Designing a minibinder against a bacterial PIN domain-containing protein

Our target was a PIN domain-containing protein from bacteria.

Target sequence: MKRPLVFLDADVLFAGVAAPTEQGASHVVLRLGEITLIECVTSTQVVTEVERNFEKKLPSKLPELRLIISRSLRVVPDPEPHELPPYKGQADPKDLPILIAALTHGCRYLLTFNIRHYEPATSEILVQRPGDFLATIRTLLVQLAAGTEKT

Starting binder sequence: MKIKKKAVFLIMVLNLEDEDDYDDELDKIYESLDDEVDSEEEMEKFMDEKYKIIEKFLKKKGKKIKYRFTLKQFRKAMEKLN

Computed backbone of the complex, before any changes:
Amino acid sequence: MKRPLVFLDADVLFAGVAAPTEQGASHVVLRLGEITLIECVTSTQVVTEVERNFEKKLPSKLPELRLIISRSLRVVPDPEPHELPPYKGQADPKDLPILIAALTHGCRYLLTFNIRHYEPATSEILVQRPGDFLATIRTLLVQLAAGTEKT
Amino acid sequence: MKIKKKAVFLIMVLNLEDEDDYDDELDKIYESLDDEVDSEEEMEKFMDEKYKIIEKFLKKKGKKIKYRFTLKQFRKAMEKLN
Repeated sequence: MKRPLVFLDADVLFAGVAAPTEQGASHVVLRLGEITLIECVTSTQVVTEVERNFEKKLPSKLPELRLIISRSLRVVPDPEPHELPPYKGQADPKDLPILIAALTHGCRYLLTFNIRHYEPATSEILVQRPGDFLATIRTLLVQLAAGTEKT
Repeated sequence: MKIKKKAVFLIMVLNLEDEDDYDDELDKIYESLDDEVDSEEEMEKFMDEKYKIIEKFLKKKGKKIKYRFTLKQFRKAMEKLN
């Protein structure tokens, strides 16, 4: 069985590296990718945005961000402009390339704090806040600990 | 599938009532873990020791662990997540 591919939007990636104490859910998602329980995926557009934000706000943490990206994330290319029209309306215009990158590379989850920016036309991808994603995993663990599924 | 100490520790952390309770103290423990395990007995001892630490940490926040997993249950949980 293949591990789930989990796409990280810029806000989640930023929060997980910049504020691990205040944004513990985003940080735990990065740790899950590090141990290969999930596969963390992002795009060139997200990396550019996050690196720019670190250069401005937290330049001292930029080396840590780059290490995490190189060690734990798969960075996929952005879609070409001609790939966007079939997906029009499934995300806010500036976020549409992010949704397309997640869909075309087989991500089951897109993690973001801006869930209202995304309305995918398919249920094959779930747009969730990092905490909601972890709650799903925790529910599975609790069910396994009780020795039964929901009976 | 081979289970590592870091993976076991993260699954214990996910069993917290609030994932935002994962702080620098727990993250430093995670970073310090040697993923080498000599035996299932050693892994079970590791789990017992780390559950005590997590329980103490949660008690400071007025919280408690709801479930303690056996090693077999951790293996099953990790397989189901993949």

Every structure and every effect on binding described here was computed from models, and none has been tested at the bench.

1. Taken together, the edits L16M and K80N appeared to favor binding, with a large predicted gain, so this design became the template. Binder L16, in the loop after helix 1, had only brushed target R138, and M16 made no lasting contact. Binder K80, in helix 4, had lain against target L144. N80 stayed there and added a side-chain hydrogen bond to the backbone of L144. That bond may have helped, but the two edits were not separated.

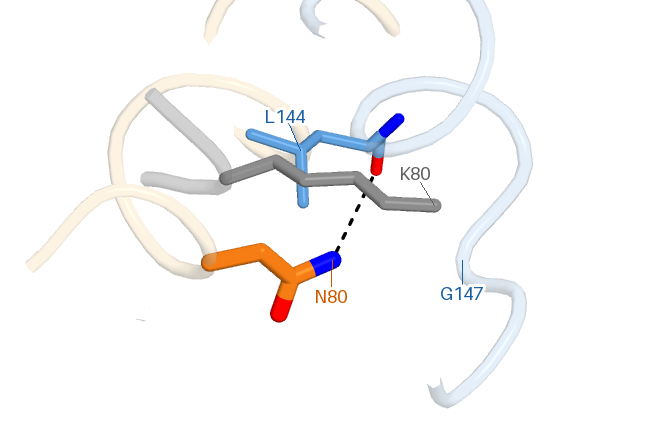
Close-up of K80N, with the old side chain in gray, the new one in orange and target residues L144 and G147 in blue; the old binder is laid onto the new pose. Only one of the repeated predictions is pictured each time, with dashes for its possible hydrogen bonds; the text follows the consensus of the predictions, so the two can differ.

2. The K66P and F69Y variant of the binder was predicted to lose affinity, and the template stayed. Both positions sit in the loop before helix 4. K66 had been near target R138, a like charge, and P66 left that spot empty. F69 had rested on target L141, V142 and A145. Y69 kept L141 and A145, and its side chain hydrogen-bonded to the backbone of L141 and V142. Perhaps the added hydroxyl suited this mostly greasy patch poorly, though K66P could equally have contributed.

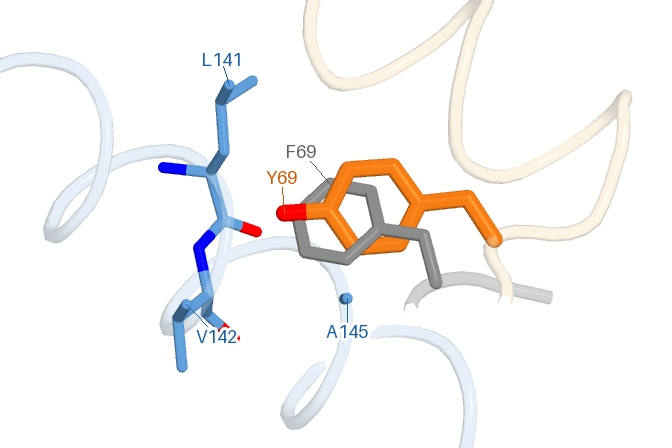
Close-up of F69Y beside target residues L141, V142 and A145.

3. Against the target, the L14F form was predicted to perform far worse than the template, which was kept. L14, in helix 1, had touched target L32 and L134, while its backbone hydrogen-bonded to R138. F14 touched those three residues plus I137 and L141, but the backbone bond was gone. Nearby, binder I11 lost target L141 and V13 lost V28. More contact did not mean a better prediction here; the ring was probably too bulky for a site that leucine already filled.

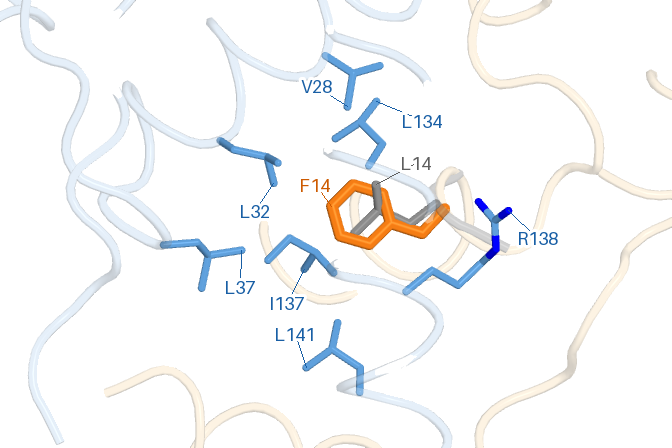
Close-up of L14F among target residues V28, L32, L37, L134, I137, R138 and L141.

4. Variant N15K with N80D on the binder; predicted affinity decreased sharply relative to the template, which stayed in place. N15, at the end of helix 1, had leaned on target R138, whereas K15 sat against Q23. In helix 4, N80 had both touched L144 and hydrogen-bonded to its backbone, while D80 touched only L140. Lysine's positive charge may have been unwelcome near R138. The whole binder also settled into a different pose, so neither edit can be blamed alone.

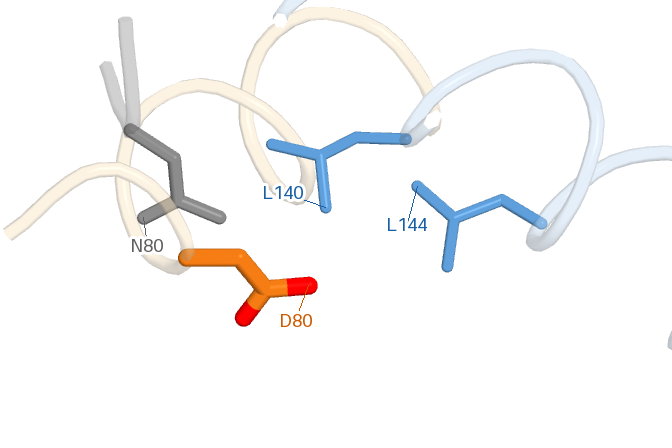
Close-up of N80D with target residues L140 and L144, the old binder laid onto the new pose.

5. Comment attached to F69L with M78P: predicted to hurt binding, so the template did not change. In the loop, F69 had covered target L141, V142 and A145; L69 reached only L144 and A145. In helix 4, M78 had touched target L37, and P78 touched both L37 and M1. Proline fits poorly inside a helix, which may have cost something despite that extra contact. The design does not show how much of the loss came from each edit.

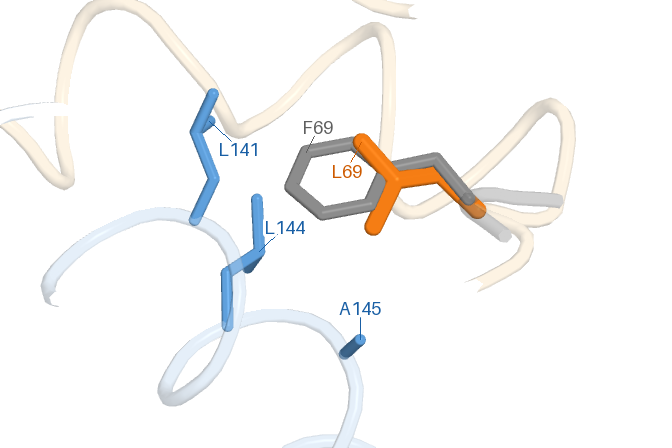
Close-up of F69L with target residues L141, L144 and A145, the old binder laid onto the new pose.

6. Per the model, Y30F and N82L together probably left recognition of the target intact, and the template was retained. Y30, in helix 2, had lain against target R31, E34 and I35 and hydrogen-bonded to E34. F30 kept R31 and I35 but lost E34 altogether. At the binder's tail, N82 had hydrogen-bonded to target R3, and L82 simply rested on it. The lost polar contacts may have been worth little here, or the two edits may have offset each other.

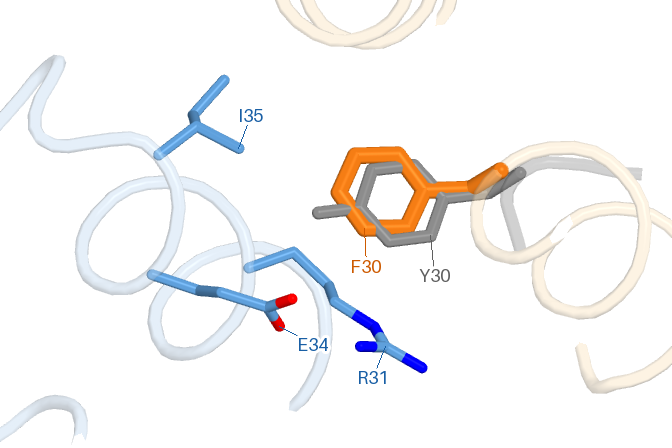
Close-up of Y30F beside target residues R31, E34 and I35.

7. Taken together, D20L and L81F appeared to favor binding in the predictions, and this design became the new template. D20, in the loop before helix 2, had used its side chain to hydrogen-bond to the backbone of target G24 and A25; L20 instead lay against A25 and V28. In helix 4, L81 had touched target R3, L37 and L144. F81 gave up R3, kept the other two and added P4, I137, L140 and L141. The larger aromatic ring may have covered this greasy patch better, but the edits came as a pair.

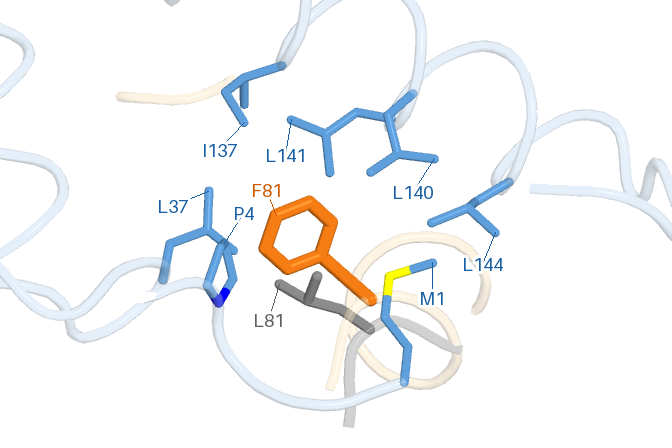
Close-up of L81F among target residues M1, P4, L37, I137, L140, L141 and L144.

8. The L10I variant of the binder was predicted to keep its affinity, and the template stayed as it was. L10, in the middle of helix 1, had rested on target R31, L32 and I35; I10 held R31 and I35 but let go of L32. Elsewhere, binder D18 lost its salt bridge with target R138. Isoleucine is as greasy as leucine and about the same size, which probably explains the small effect.

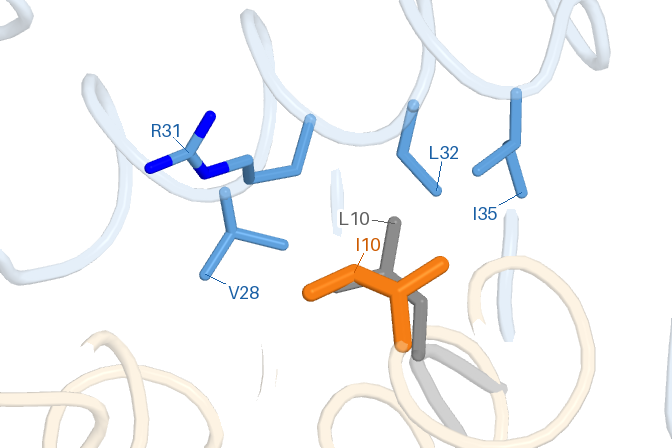
Close-up of L10I beside target residues V28, R31, L32 and I35.

9. Against the target, the form with A7M and D18W was predicted to perform far worse than the template, which was kept. A7, in helix 1, had touched target I35, and M7 found no lasting contact. D18, in the following loop, had formed a salt bridge with R138; W18 lay against V28 and L134 instead. Binder L10 also lost all its contacts with R31, L32 and I35. Both new side chains were much larger, and the interface may not have had room for them.

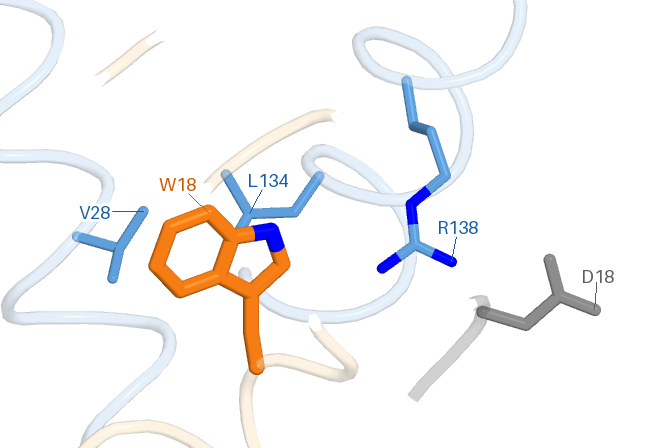
Close-up of D18W with target residues V28, L134 and R138, the old binder laid onto the new pose.

10. Variant E19P on the binder; predicted affinity increased relative to the template, and the edit was carried forward. E19, in the loop between helices 1 and 2, had no lasting contact, and P19 made only a fleeting one with target R138. Around it, the backbone of binder M16 gained a hydrogen bond to R138, while D18 lost its salt bridge with that residue. These contacts do not clearly explain the gain. Proline does stiffen a chain, so a steadier loop is one possible reason.

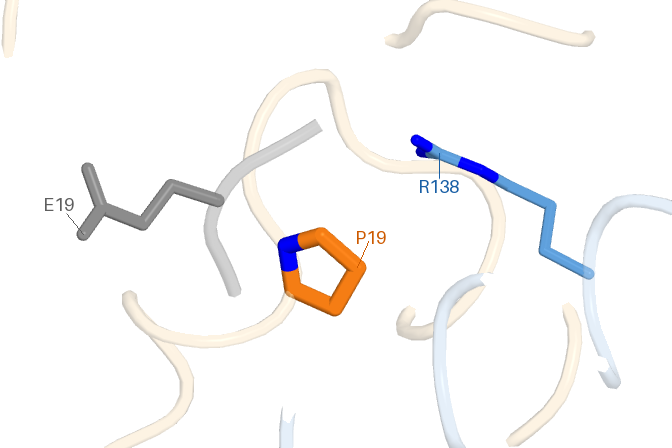
Close-up of E19P with target residue R138, the old binder laid onto the new pose.

11. Comment attached to F69L with N80Y: predicted to hurt binding badly, so the template remained. L69 held only target A145, where F69 had also covered L141 and V142. In helix 4, N80 had rested on L144; Y80 kept that contact, added M1 and formed a backbone-to-backbone hydrogen bond with M1. The pose shifted, and binder L10 lost target R31 and L32. The smaller leucine probably filled the loop site less well, but the shift leaves the blame shared.

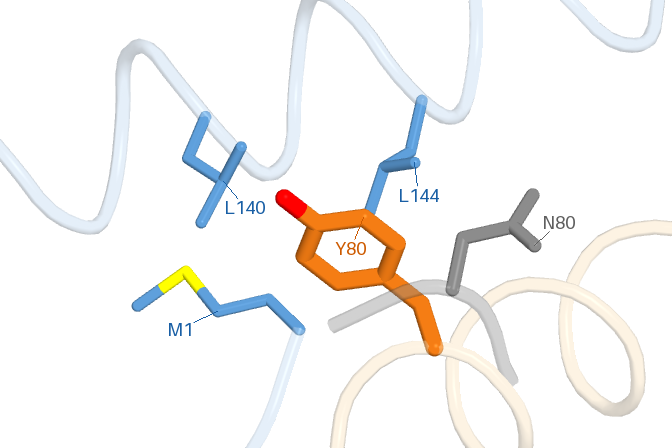
Close-up of N80Y beside target residues M1, L140 and L144.

12. Per the model, F81L and N82Q together probably left recognition of the target intact, and the template was unchanged. F81 had covered target P4, L37, I137, L140, L141 and L144. L81 kept just L37 and L144, touched R3 and formed a backbone-to-backbone hydrogen bond with it. N82 had made only passing contacts, while Q82 formed a backbone-to-backbone hydrogen bond with M1. Those new bonds may have made up for the smaller side chain at 81.

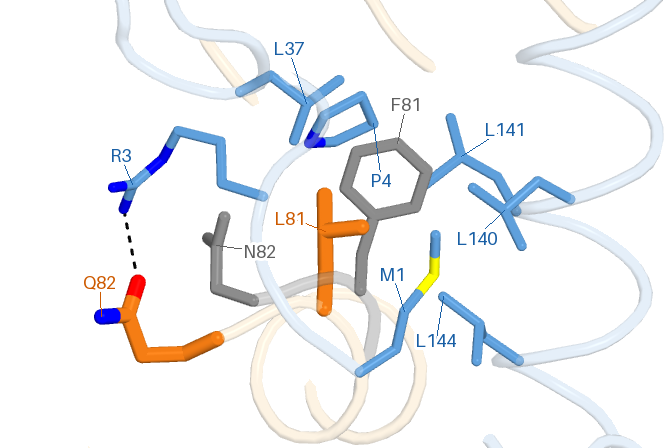
Close-up of F81L and N82Q among target residues M1, R3, P4, L37, L140, L141 and L144.

13. Taken together, E17K and F69V appeared to disfavor binding strongly in the predictions, and the template was kept. Residue 17, in the loop after helix 1, made only a faint contact with target R138 either way. The clearer change was at 69, where phenylalanine had covered target L141, V142 and A145 and valine held nothing steadily. Valine was probably too small to fill that site, although the reversed charge at 17 cannot be ruled out.

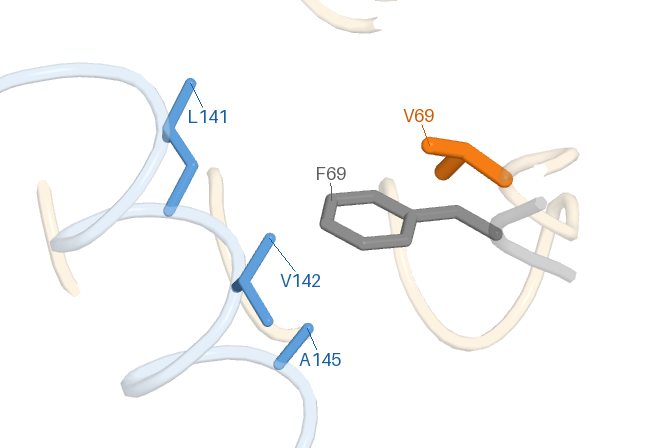
Close-up of F69V beside target residues L141, V142 and A145.

14. The L20D and N80F variant of the binder was predicted to gain affinity, and it became the template. L20 had rested on target A25. D20 kept that contact and restored the side-chain hydrogen bonds to the backbone of G24 and A25. In helix 4, N80 had touched L144, whereas F80 lay against P4, I137, L140 and L141. A greasy ring among greasy neighbors is a plausible source of the gain, but the pair was not separated.

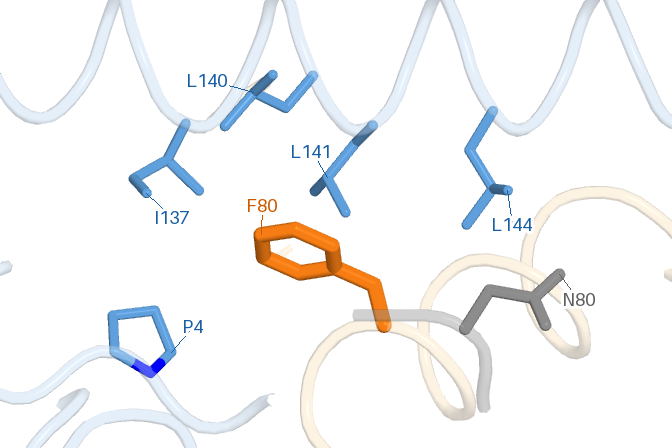
Close-up of N80F among target residues P4, I137, L140, L141 and L144.

15. Against the target, the form with A7L and K76L was predicted to perform far worse than the template, which stayed. In helix 1, A7 had touched target L37, and L7 held nothing steadily. In helix 4, K76 had rested on L144, while L76 moved to T148. Binder L10 again lost R31 and L32, and L14 lost L134. The larger side chain at 7 may have disturbed helix 1, though K76L could also have played a part.

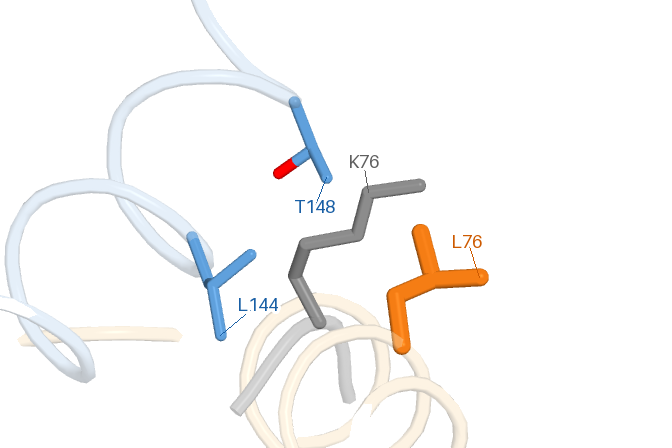
Close-up of K76L beside target residues L144 and T148.

16. Variant P19V with E31Q on the binder; predicted affinity matched the template, which was retained. P19 had made only passing contacts, whereas V19 rested on target V28 and L134. In helix 2, E31 had formed a salt bridge with target R31 while sitting near the like charge of E34. Q31 still touched R31 but had no charge. Losing an attraction and a repulsion together may have roughly balanced out.

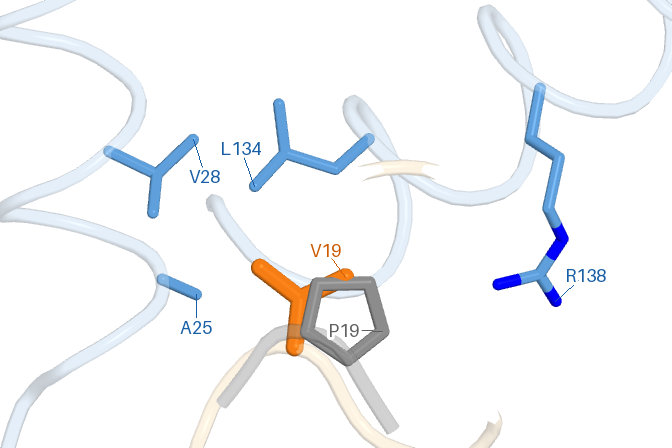
Close-up of P19V beside target residues A25, V28, L134 and R138.

The best design overall was therefore the template set by design 14, predicted to bind far better than the starting binder. It differed from the start by L16M, E19P, K80F and L81F.

Final binder sequence: MKIKKKAVFLIMVLNMEDPDDYDDELDKIYESLDDEVDSEEEMEKFMDEKYKIIEKFLKKKGKKIKYRFTLKQFRKAMEFFN

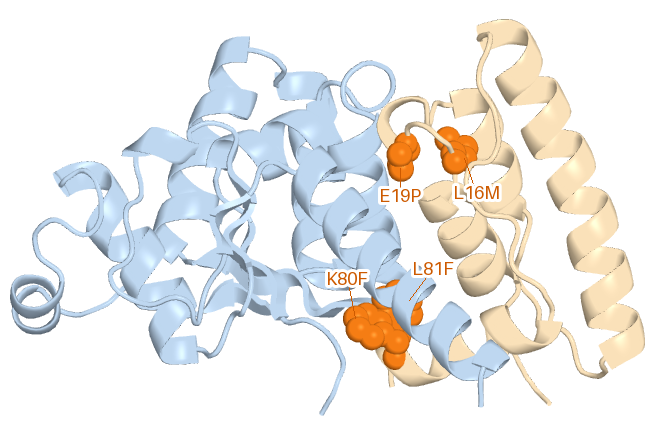
The whole final complex, with the target in pale blue, the binder in pale orange and the side chains that differ from the start as orange spheres.

So what did this target want from a binder? The predictions favored a greasy face on helix 1. Position 10 took leucine or isoleucine against target R31 and I35, while position 14 favored leucine over phenylalanine. Position 7 is best left as alanine, since both larger residues tried there came with large predicted losses, each alongside a second edit.

In the loop before helix 4, phenylalanine at 69 is the one to keep, over target L141, V142 and A145. Tyrosine, leucine and valine all accompanied losses, though never alone. At the end of helix 4, phenylalanine at 80 suited the greasy patch of P4, I137, L140 and L141. Tyrosine there came with a loss, so not every aromatic is equal. At 81, phenylalanine arrived with a gain, yet returning to leucine alongside N82Q cost nothing clear, so either may serve.

In the first loop, proline at 19 was favored on its own. Position 20 tolerated aspartate, bonding to the backbone of G24 and A25, or leucine, resting on A25. On helix 2, the polar contacts of Y30 and E31 with E34 and R31 looked dispensable, with the caution that both were tested in pairs. Finally, the predictions advise care with added positive charge near target R138, with bulk at 7, 14 and 18, and with proline inside helix 4. Of these, only the warning about phenylalanine at 14 rests on an edit tested alone.